Scientist: The target's only tryptophan sits on a helix in the binding site. This is alpha-soluble NSF attachment protein, or part of it, paired with a 76-residue helical minibinder.

Target: MDSTLLKYSAKDHFFKAALCHFCVDMLNAKLAVQKYEEMFPAFSDSRECKLVKKLLDAYEEQNVDAYTDSVKEFDSISRLDQWLTTMLPRIKKTIQEDESDLR

Starting binder: NRELRRRVRRLLRRMERALRRLYRRYGESPSLRIAILIAIISEARGLIRRRPEKFLNREIFEGLRELMEELFREIQ

A model of the two together, with the target as the first chain:
Amino acid sequence: MDSTLLKYSAKDHFFKAALCHFCVDMLNAKLAVQKYEEMFPAFSDSRECKLVKKLLDAYEEQNVDAYTDSVKEFDSISRLDQWLTTMLPRIKKTIQEDESDLR
Amino acid sequence: NRELRRRVRRLLRRMERALRRLYRRYGESPSLRIAILIAIISEARGLIRRRPEKFLNREIFEGLRELMEELFREIQ
Repeated sequence: MDSTLLKYSAKDHFFKAALCHFCVDMLNAKLAVQKYEEMFPAFSDSRECKLVKKLLDAYEEQNVDAYTDSVKEFDSISRLDQWLTTMLPRIKKTIQEDESDLR
Repeated sequence: NRELRRRVRRLLRRMERALRRLYRRYGESPSLRIAILIAIISEARGLIRRRPEKFLNREIFEGLRELMEELFREIQ
């Protein structure tokens, strides 16, 4: 009965799942985050959830600098693992690729 | 890319087997931990079904595959 362990693994799982949605469809990522917060309210207060929301806001504004700054701020407190260092730049690239395809 | 399509299809089948196992084992009363695994795997399966062309990108596919591998280990 490890509620602390569940909090840690669930936050990480939801974080990475939200980023997978984000790679595919930004609107689905917004909906996924809402669903995850409803399932696990502690996720709403996590640094991971706050980062995803900042990244979604940066994406909507097509603000690559805000995206980069948010990732740097997160990394300064918690080291990014290899998965994150691969996926976060991939999502950033889609901001630039999706300018003509934002609908 | 025929190899990547095959790998996507294989991952999809692994997700489907995992969900069937979880429903069979925990069906009516999953714990919060199990409900989280079901939700994430089900949504990932939906992503592939709706937008299979997006997973013909190696980086996106590998990211999803690695996440699924982590979840599959938790199911045992």

Colleague: Every structure and change in binding here is computed, not measured.

Scientist: The first mutant combines binder substitutions Leu4Arg, Glu43Gln and Asn57Asp. Leu4 has no steady contact, Asn57 grazes target Arg90, and Glu43 salt-bridges target Lys35 and hydrogen-bonds to His21 and Tyr36. Verdict?

Colleague: Strongly detrimental, by prediction. No reliable binding pose emerges, and no single substitution can be blamed.

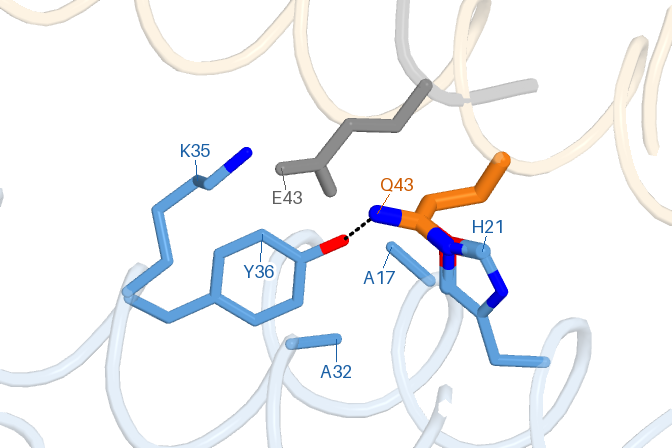
Glu43Gln near target His21, Lys35 and Tyr36, with the old side chain gray, the new orange and target residues blue. Each close-up shows one of several predicted models, with close polar atoms joined by dashes; the discussion ignores those that don't recur across predictions.

Scientist: Ala44, on the binder's second helix, has no steady contact. Which way does Ala44Leu shift affinity?

Colleague: Sharply upward, in the model, making this the best design so far. Leucine lightly touches target Ala17, Cys20 and His21, perhaps filling a gap that alanine leaves. A few contacts elsewhere disappear, so contacts alone hardly explain the size of the gain.

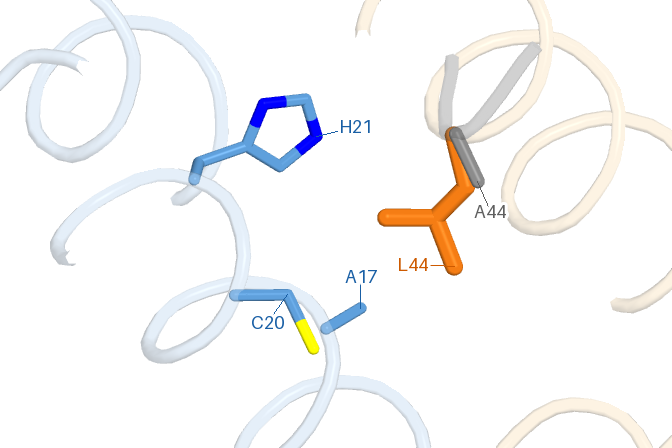
Ala44Leu with target Ala17, Cys20 and His21.

Scientist: Keeping Leu44, take Arg33Tyr, Lys54Phe and Leu64Phe. The old residues rest on target Leu6, Val24 and Cys20, respectively. Should this mutant bind worse?

Colleague: No, it should bind about the same. The aromatics keep those partners, and Tyr33 adds a hydrogen bond to target His13, without evident benefit. They are not kept.

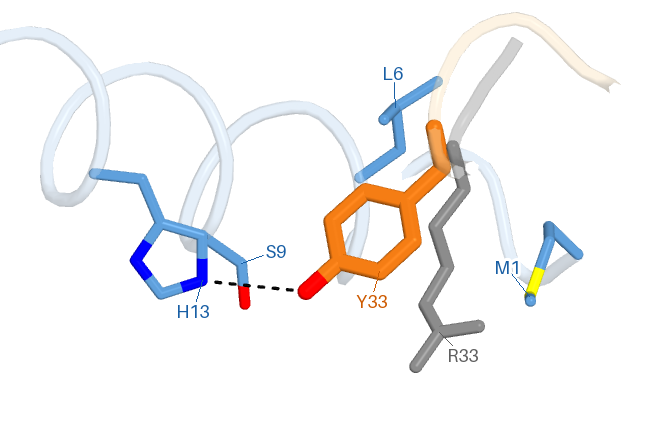
Arg33Tyr with target Leu6 and His13.

Scientist: Would I regret ordering Glu43Arg, Lys54Arg and Glu59Met together? Glu43 pairs with target Lys35, Lys54 touches Val24, and Glu59 brushes Met87 and Arg90.

Colleague: Probably; predicted binding gets far worse, with no dependable pose. Removing two acids near positive target residues could contribute, but neither change is isolated.

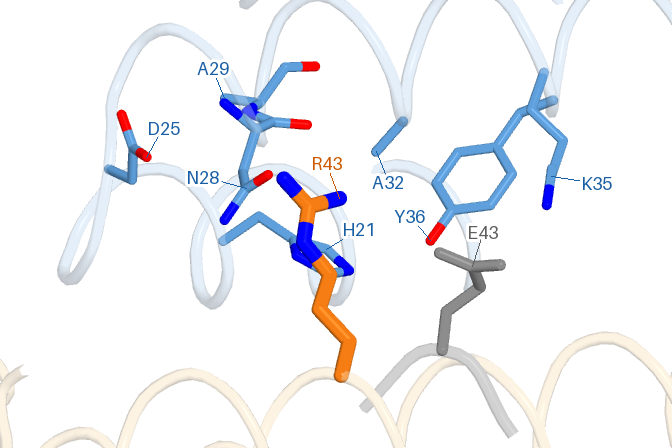
Glu43Arg laid onto the earlier design's pose, near target Lys35 and Tyr36.

Scientist: Your verdict on Glu43Gln alone, replacing the acid paired with target Lys35?

Colleague: Neutral, as modelled, so it is set aside. Glutamine hydrogen-bonds to target Tyr36, and binder Glu59 gains a salt bridge to Arg90. The Lys35 bridge seems dispensable.

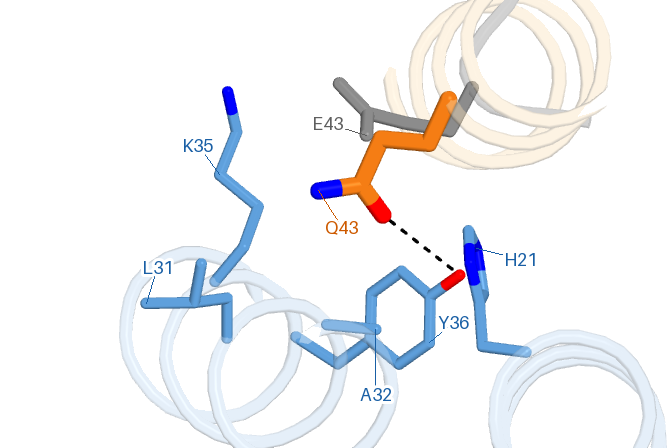
Glu43Gln with target Lys35 and Tyr36.

Scientist: Binder Arg33 lies against target Leu6. Where does Arg33Glu send affinity?

Colleague: Downward; it likely drops. Glutamate still touches Leu6, and hydrogen bonds even appear elsewhere, so the contacts leave this loss unexplained. Arg33 stays.

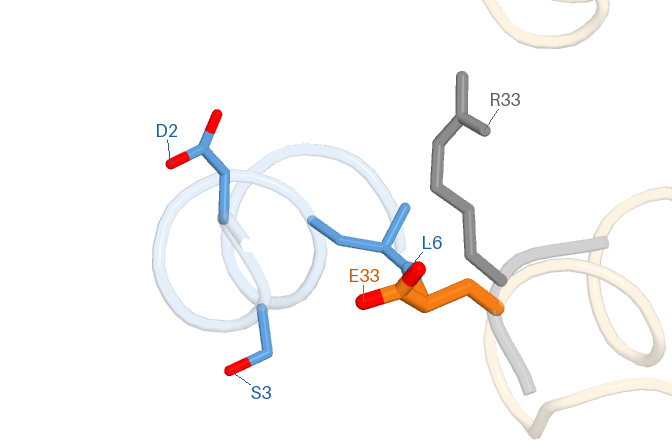
Arg33Glu with target Asp2, Ser3 and Leu6.

Scientist: Should Glu43Tyr, again replacing the partner of target Lys35, bind worse than the best design so far?

Colleague: Yes, it should be far worse. Tyrosine presses against target Ala32, Lys35 and Tyr36. Since glutamine does without the salt bridge, I suspect the rigid, bulky ring fits poorly.

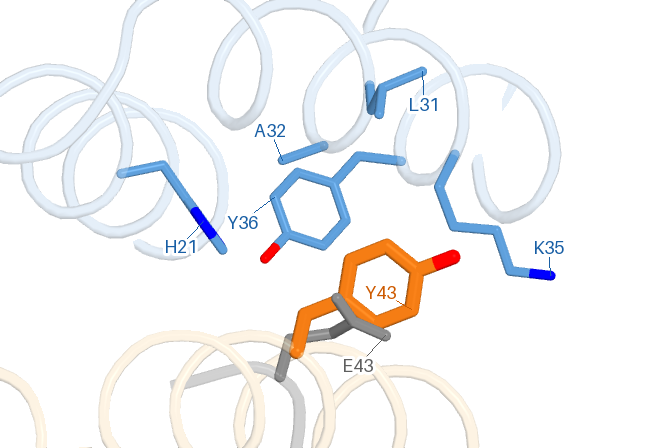
Glu43Tyr with target Ala32, Lys35 and Tyr36.

Scientist: Binder Ala39 touches target Met39. Is Ala39Thr an order I'd regret?

Colleague: Not really; predicted binding is unchanged. Threonine also reaches target Lys35, apparently too small an addition to matter. It is not adopted here.

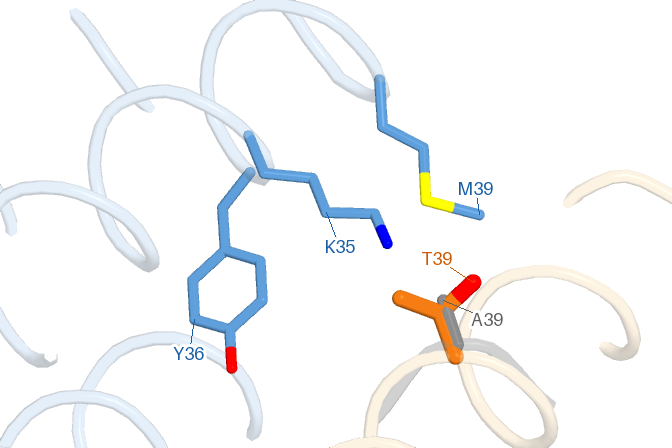
Ala39Thr with target Lys35 and Met39.

Scientist: Now combine Ala39Thr, Glu43Gln and Asn57Asp, where the old residues meet target Met39, Lys35 and, faintly, Arg90. Verdict?

Colleague: Beneficial, by prediction; all three join Leu44 in the best design so far. Thr39 touches target Lys35 and Met39, Gln43 hydrogen-bonds to Tyr36, and Asp57, in a binder loop, salt-bridges Arg90. That charge pair is a plausible cause, since the other two are neutral singly, but the combination may matter. Gln43 and Asp57 also appear in the first mutant, which casts suspicion on Leu4Arg, though that mutant lacks Leu44 and Thr39.

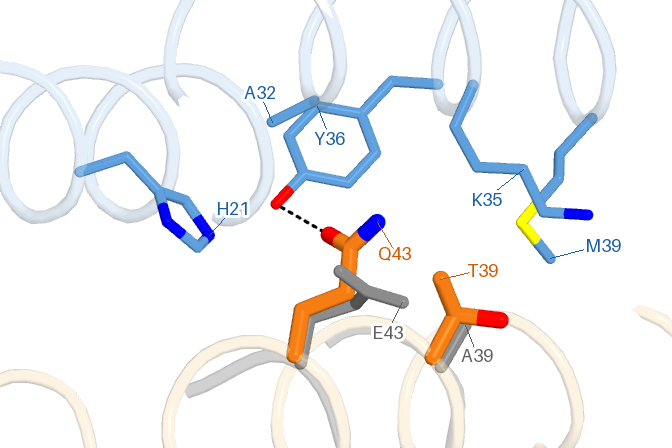
Glu43Gln and Ala39Thr with target Lys35, Tyr36 and Met39.

Scientist: From there, which way do Ser29Arg, Thr39Asp and Gln43Arg move affinity? Ser29 has no steady partner, Thr39 touches target Lys35 and Met39, and Gln43 bonds to Tyr36.

Colleague: Neither way; it is likely unchanged, so none is kept. Arg29 stays free, Asp39 retains both partners, and Arg43 lies against the like-charged Lys35. Perhaps Asp39 offsets the repulsion.

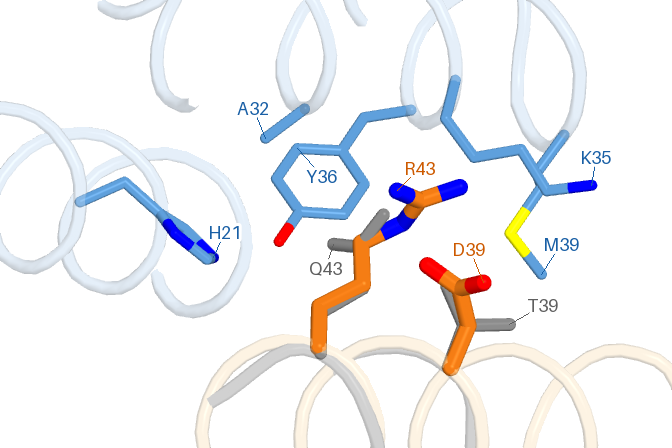
Thr39Asp and Gln43Arg with target Lys35, Tyr36 and Met39.

Scientist: Should Leu12Ala, Arg33Glu and Leu47Ala together bind worse? Leu12 has no steady contact, Arg33 meets target Leu6, and Leu47 covers His21 and Val24.

Colleague: No, the prediction is about level, and the best design so far stands. Ala12 remains free, Glu33 adds target Ser3, and Ala47 only skims its partners. Binder Leu44 settles against Ala17 and Cys20, possibly compensating. Glu33's earlier penalty evidently depends on context.

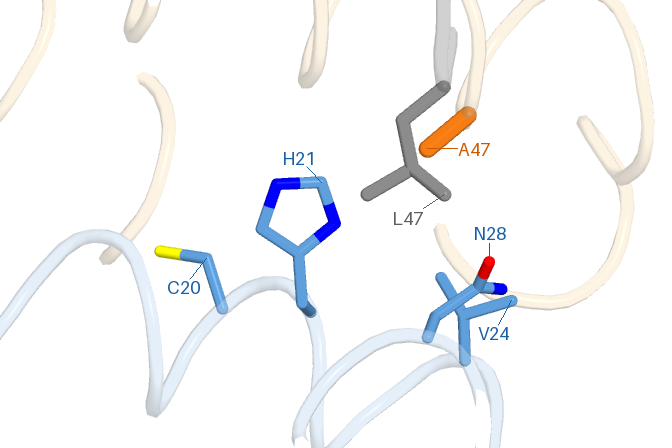
Leu47Ala with target His21 and Val24.

Scientist: Lys54, on the binder's third helix, rests on target Val24. Would I regret Lys54Arg?

Colleague: Not really; modelled binding holds steady. Arginine keeps Val24 and hydrogen-bonds to the backbone of target Cys23, but approaches the positive Arg90. Those effects may cancel. Lys54 stays.

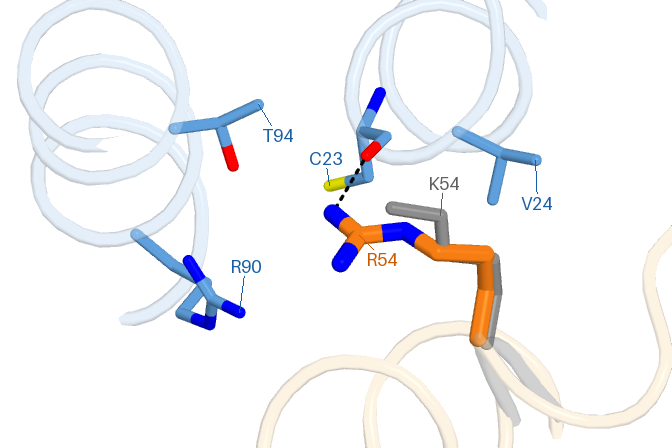
Lys54Arg with target Cys23, Val24 and Arg90.

Scientist: Verdict on Ile36Thr, Glu59Arg and Glu74Val? Ile36 contacts target Phe14 and Met39, Glu59 meets Thr86 and Arg90, and Glu74 touches His13.

Colleague: Predicted to be severely detrimental. Thr36 loses Met39, Arg59 leaves Arg90, Val74 scarcely reaches His13, and binder Leu32 loses target Phe40. Thinner hydrophobic packing and the charge reversal are both plausible causes.

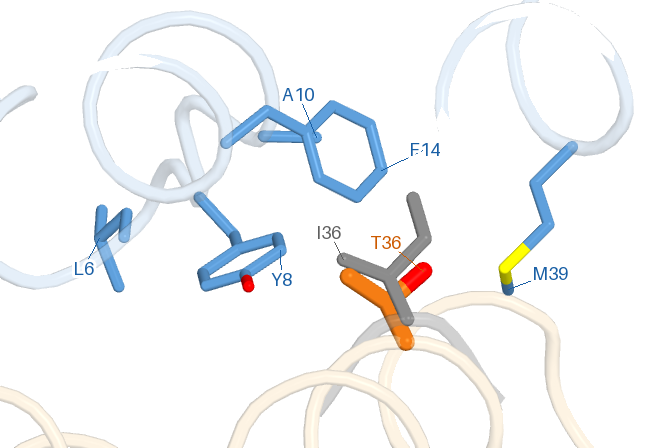
Ile36Thr with target Phe14 and Met39.

Scientist: On the binder's fourth helix, Gly63's backbone hydrogen-bonds to that tryptophan, target Trp83. Which way does Gly63Asp shift affinity?

Colleague: Steeply downward, in the prediction. Aspartate keeps the bond, presses on Trp83 and Met87, and salt-bridges target Arg90, while binder Asp57 loses that arginine. The side chain probably crowds a close approach and competes for an existing partner.

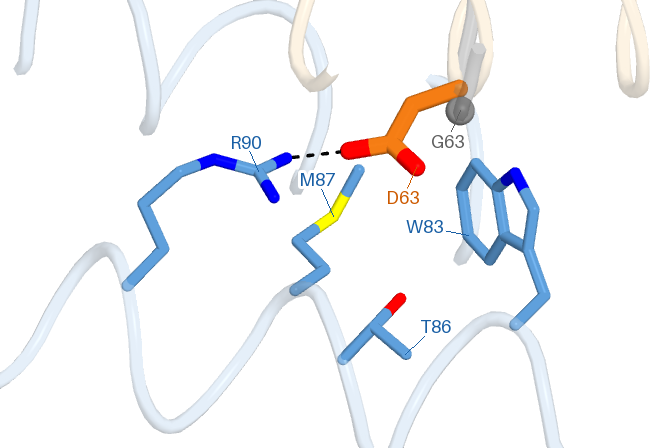
Gly63Asp with target Trp83, Met87 and Arg90.

Scientist: Should Thr39Gln, Ile60Asp and Gly63Tyr bind worse? Thr39 meets target Lys35 and Met39, Ile60 lies on Cys23 and Arg90, and Gly63 bonds to Trp83.

Colleague: Yes, far worse by prediction, with no credible pose. Crowding at position 63 would fit, as would putting a charge in place of hydrophobic Ile60, but the effects cannot be separated.

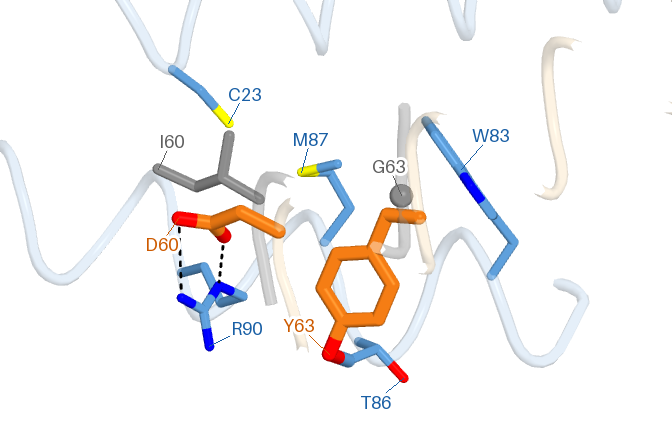
Gly63Tyr and Ile60Asp with target Cys23, Trp83 and Arg90.

Scientist: Back to Arg33, against target Leu6. Would I regret ordering Arg33Pro?

Colleague: Not really; expected binding is similar. Proline keeps Leu6, although binder Leu32 loses Leu6 and Phe40. Proline often disrupts helices but may be tolerated near this one's start. It is not kept.

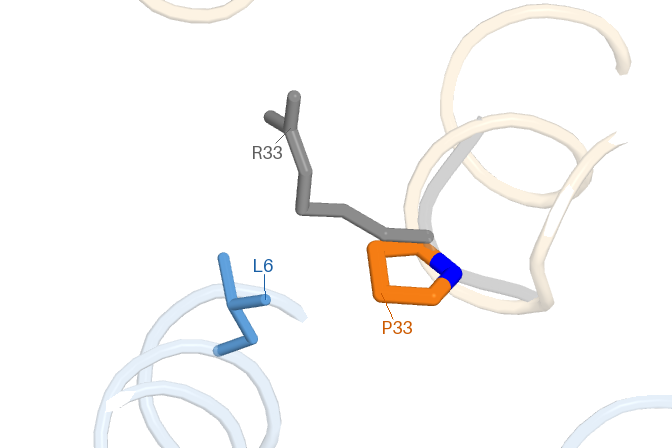
Arg33Pro with target Leu6.

Scientist: Gln43 hydrogen-bonds to target Tyr36. Verdict on Gln43Asp?

Colleague: Neutral, as computed, so Gln43 stays. Aspartate keeps that bond and restores a salt bridge to target Lys35, again suggesting that this charge pair adds little.

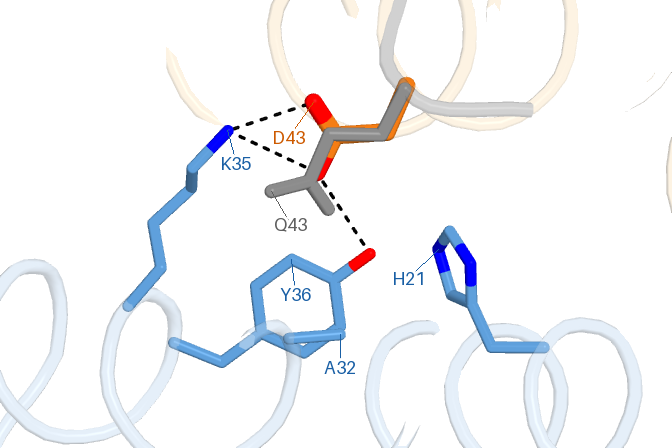
Gln43Asp with target Lys35 and Tyr36.

Scientist: Which design comes out best overall?

Colleague: The one carrying Ala39Thr, Glu43Gln, Ala44Leu and Asn57Asp. It is predicted to bind far better than the start, with a confidently modelled interface.

Final binder: NRELRRRVRRLLRRMERALRRLYRRYGESPSLRIAILITIISQLRGLIRRRPEKFLDREIFEGLRELMEELFREIQ

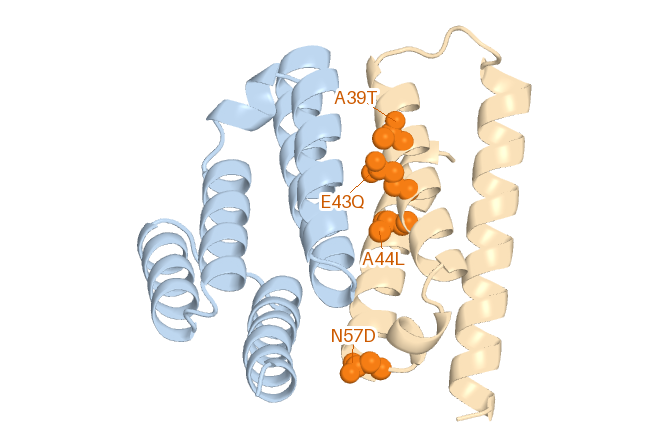
The final complex, target pale blue and binder pale orange, with side chains that differ from the start as orange spheres.

Scientist: So what does this target want from a binder?

Colleague: The predictions favor hydrophobic packing along the binder's second helix. Leucine at 44, beside target His21, gives the clearest gain, while Ile36 and Ile40 cover target Phe14 and its neighbors. Across the site, they favor glycine at 63 against target Trp83, with Ile60 and the acidic Asp57 and Glu59 around target Arg90, though the evidence for those three comes from combined substitutions. Binder position 43 accepts glutamine, glutamate or aspartate near target Lys35 and Tyr36, and positions 39 and 54 allow some variety. The predictions argue against tyrosine at 43, added bulk at 63 and, in one background, glutamate at 33. They also warn against a new salt bridge that takes its partner from an existing one.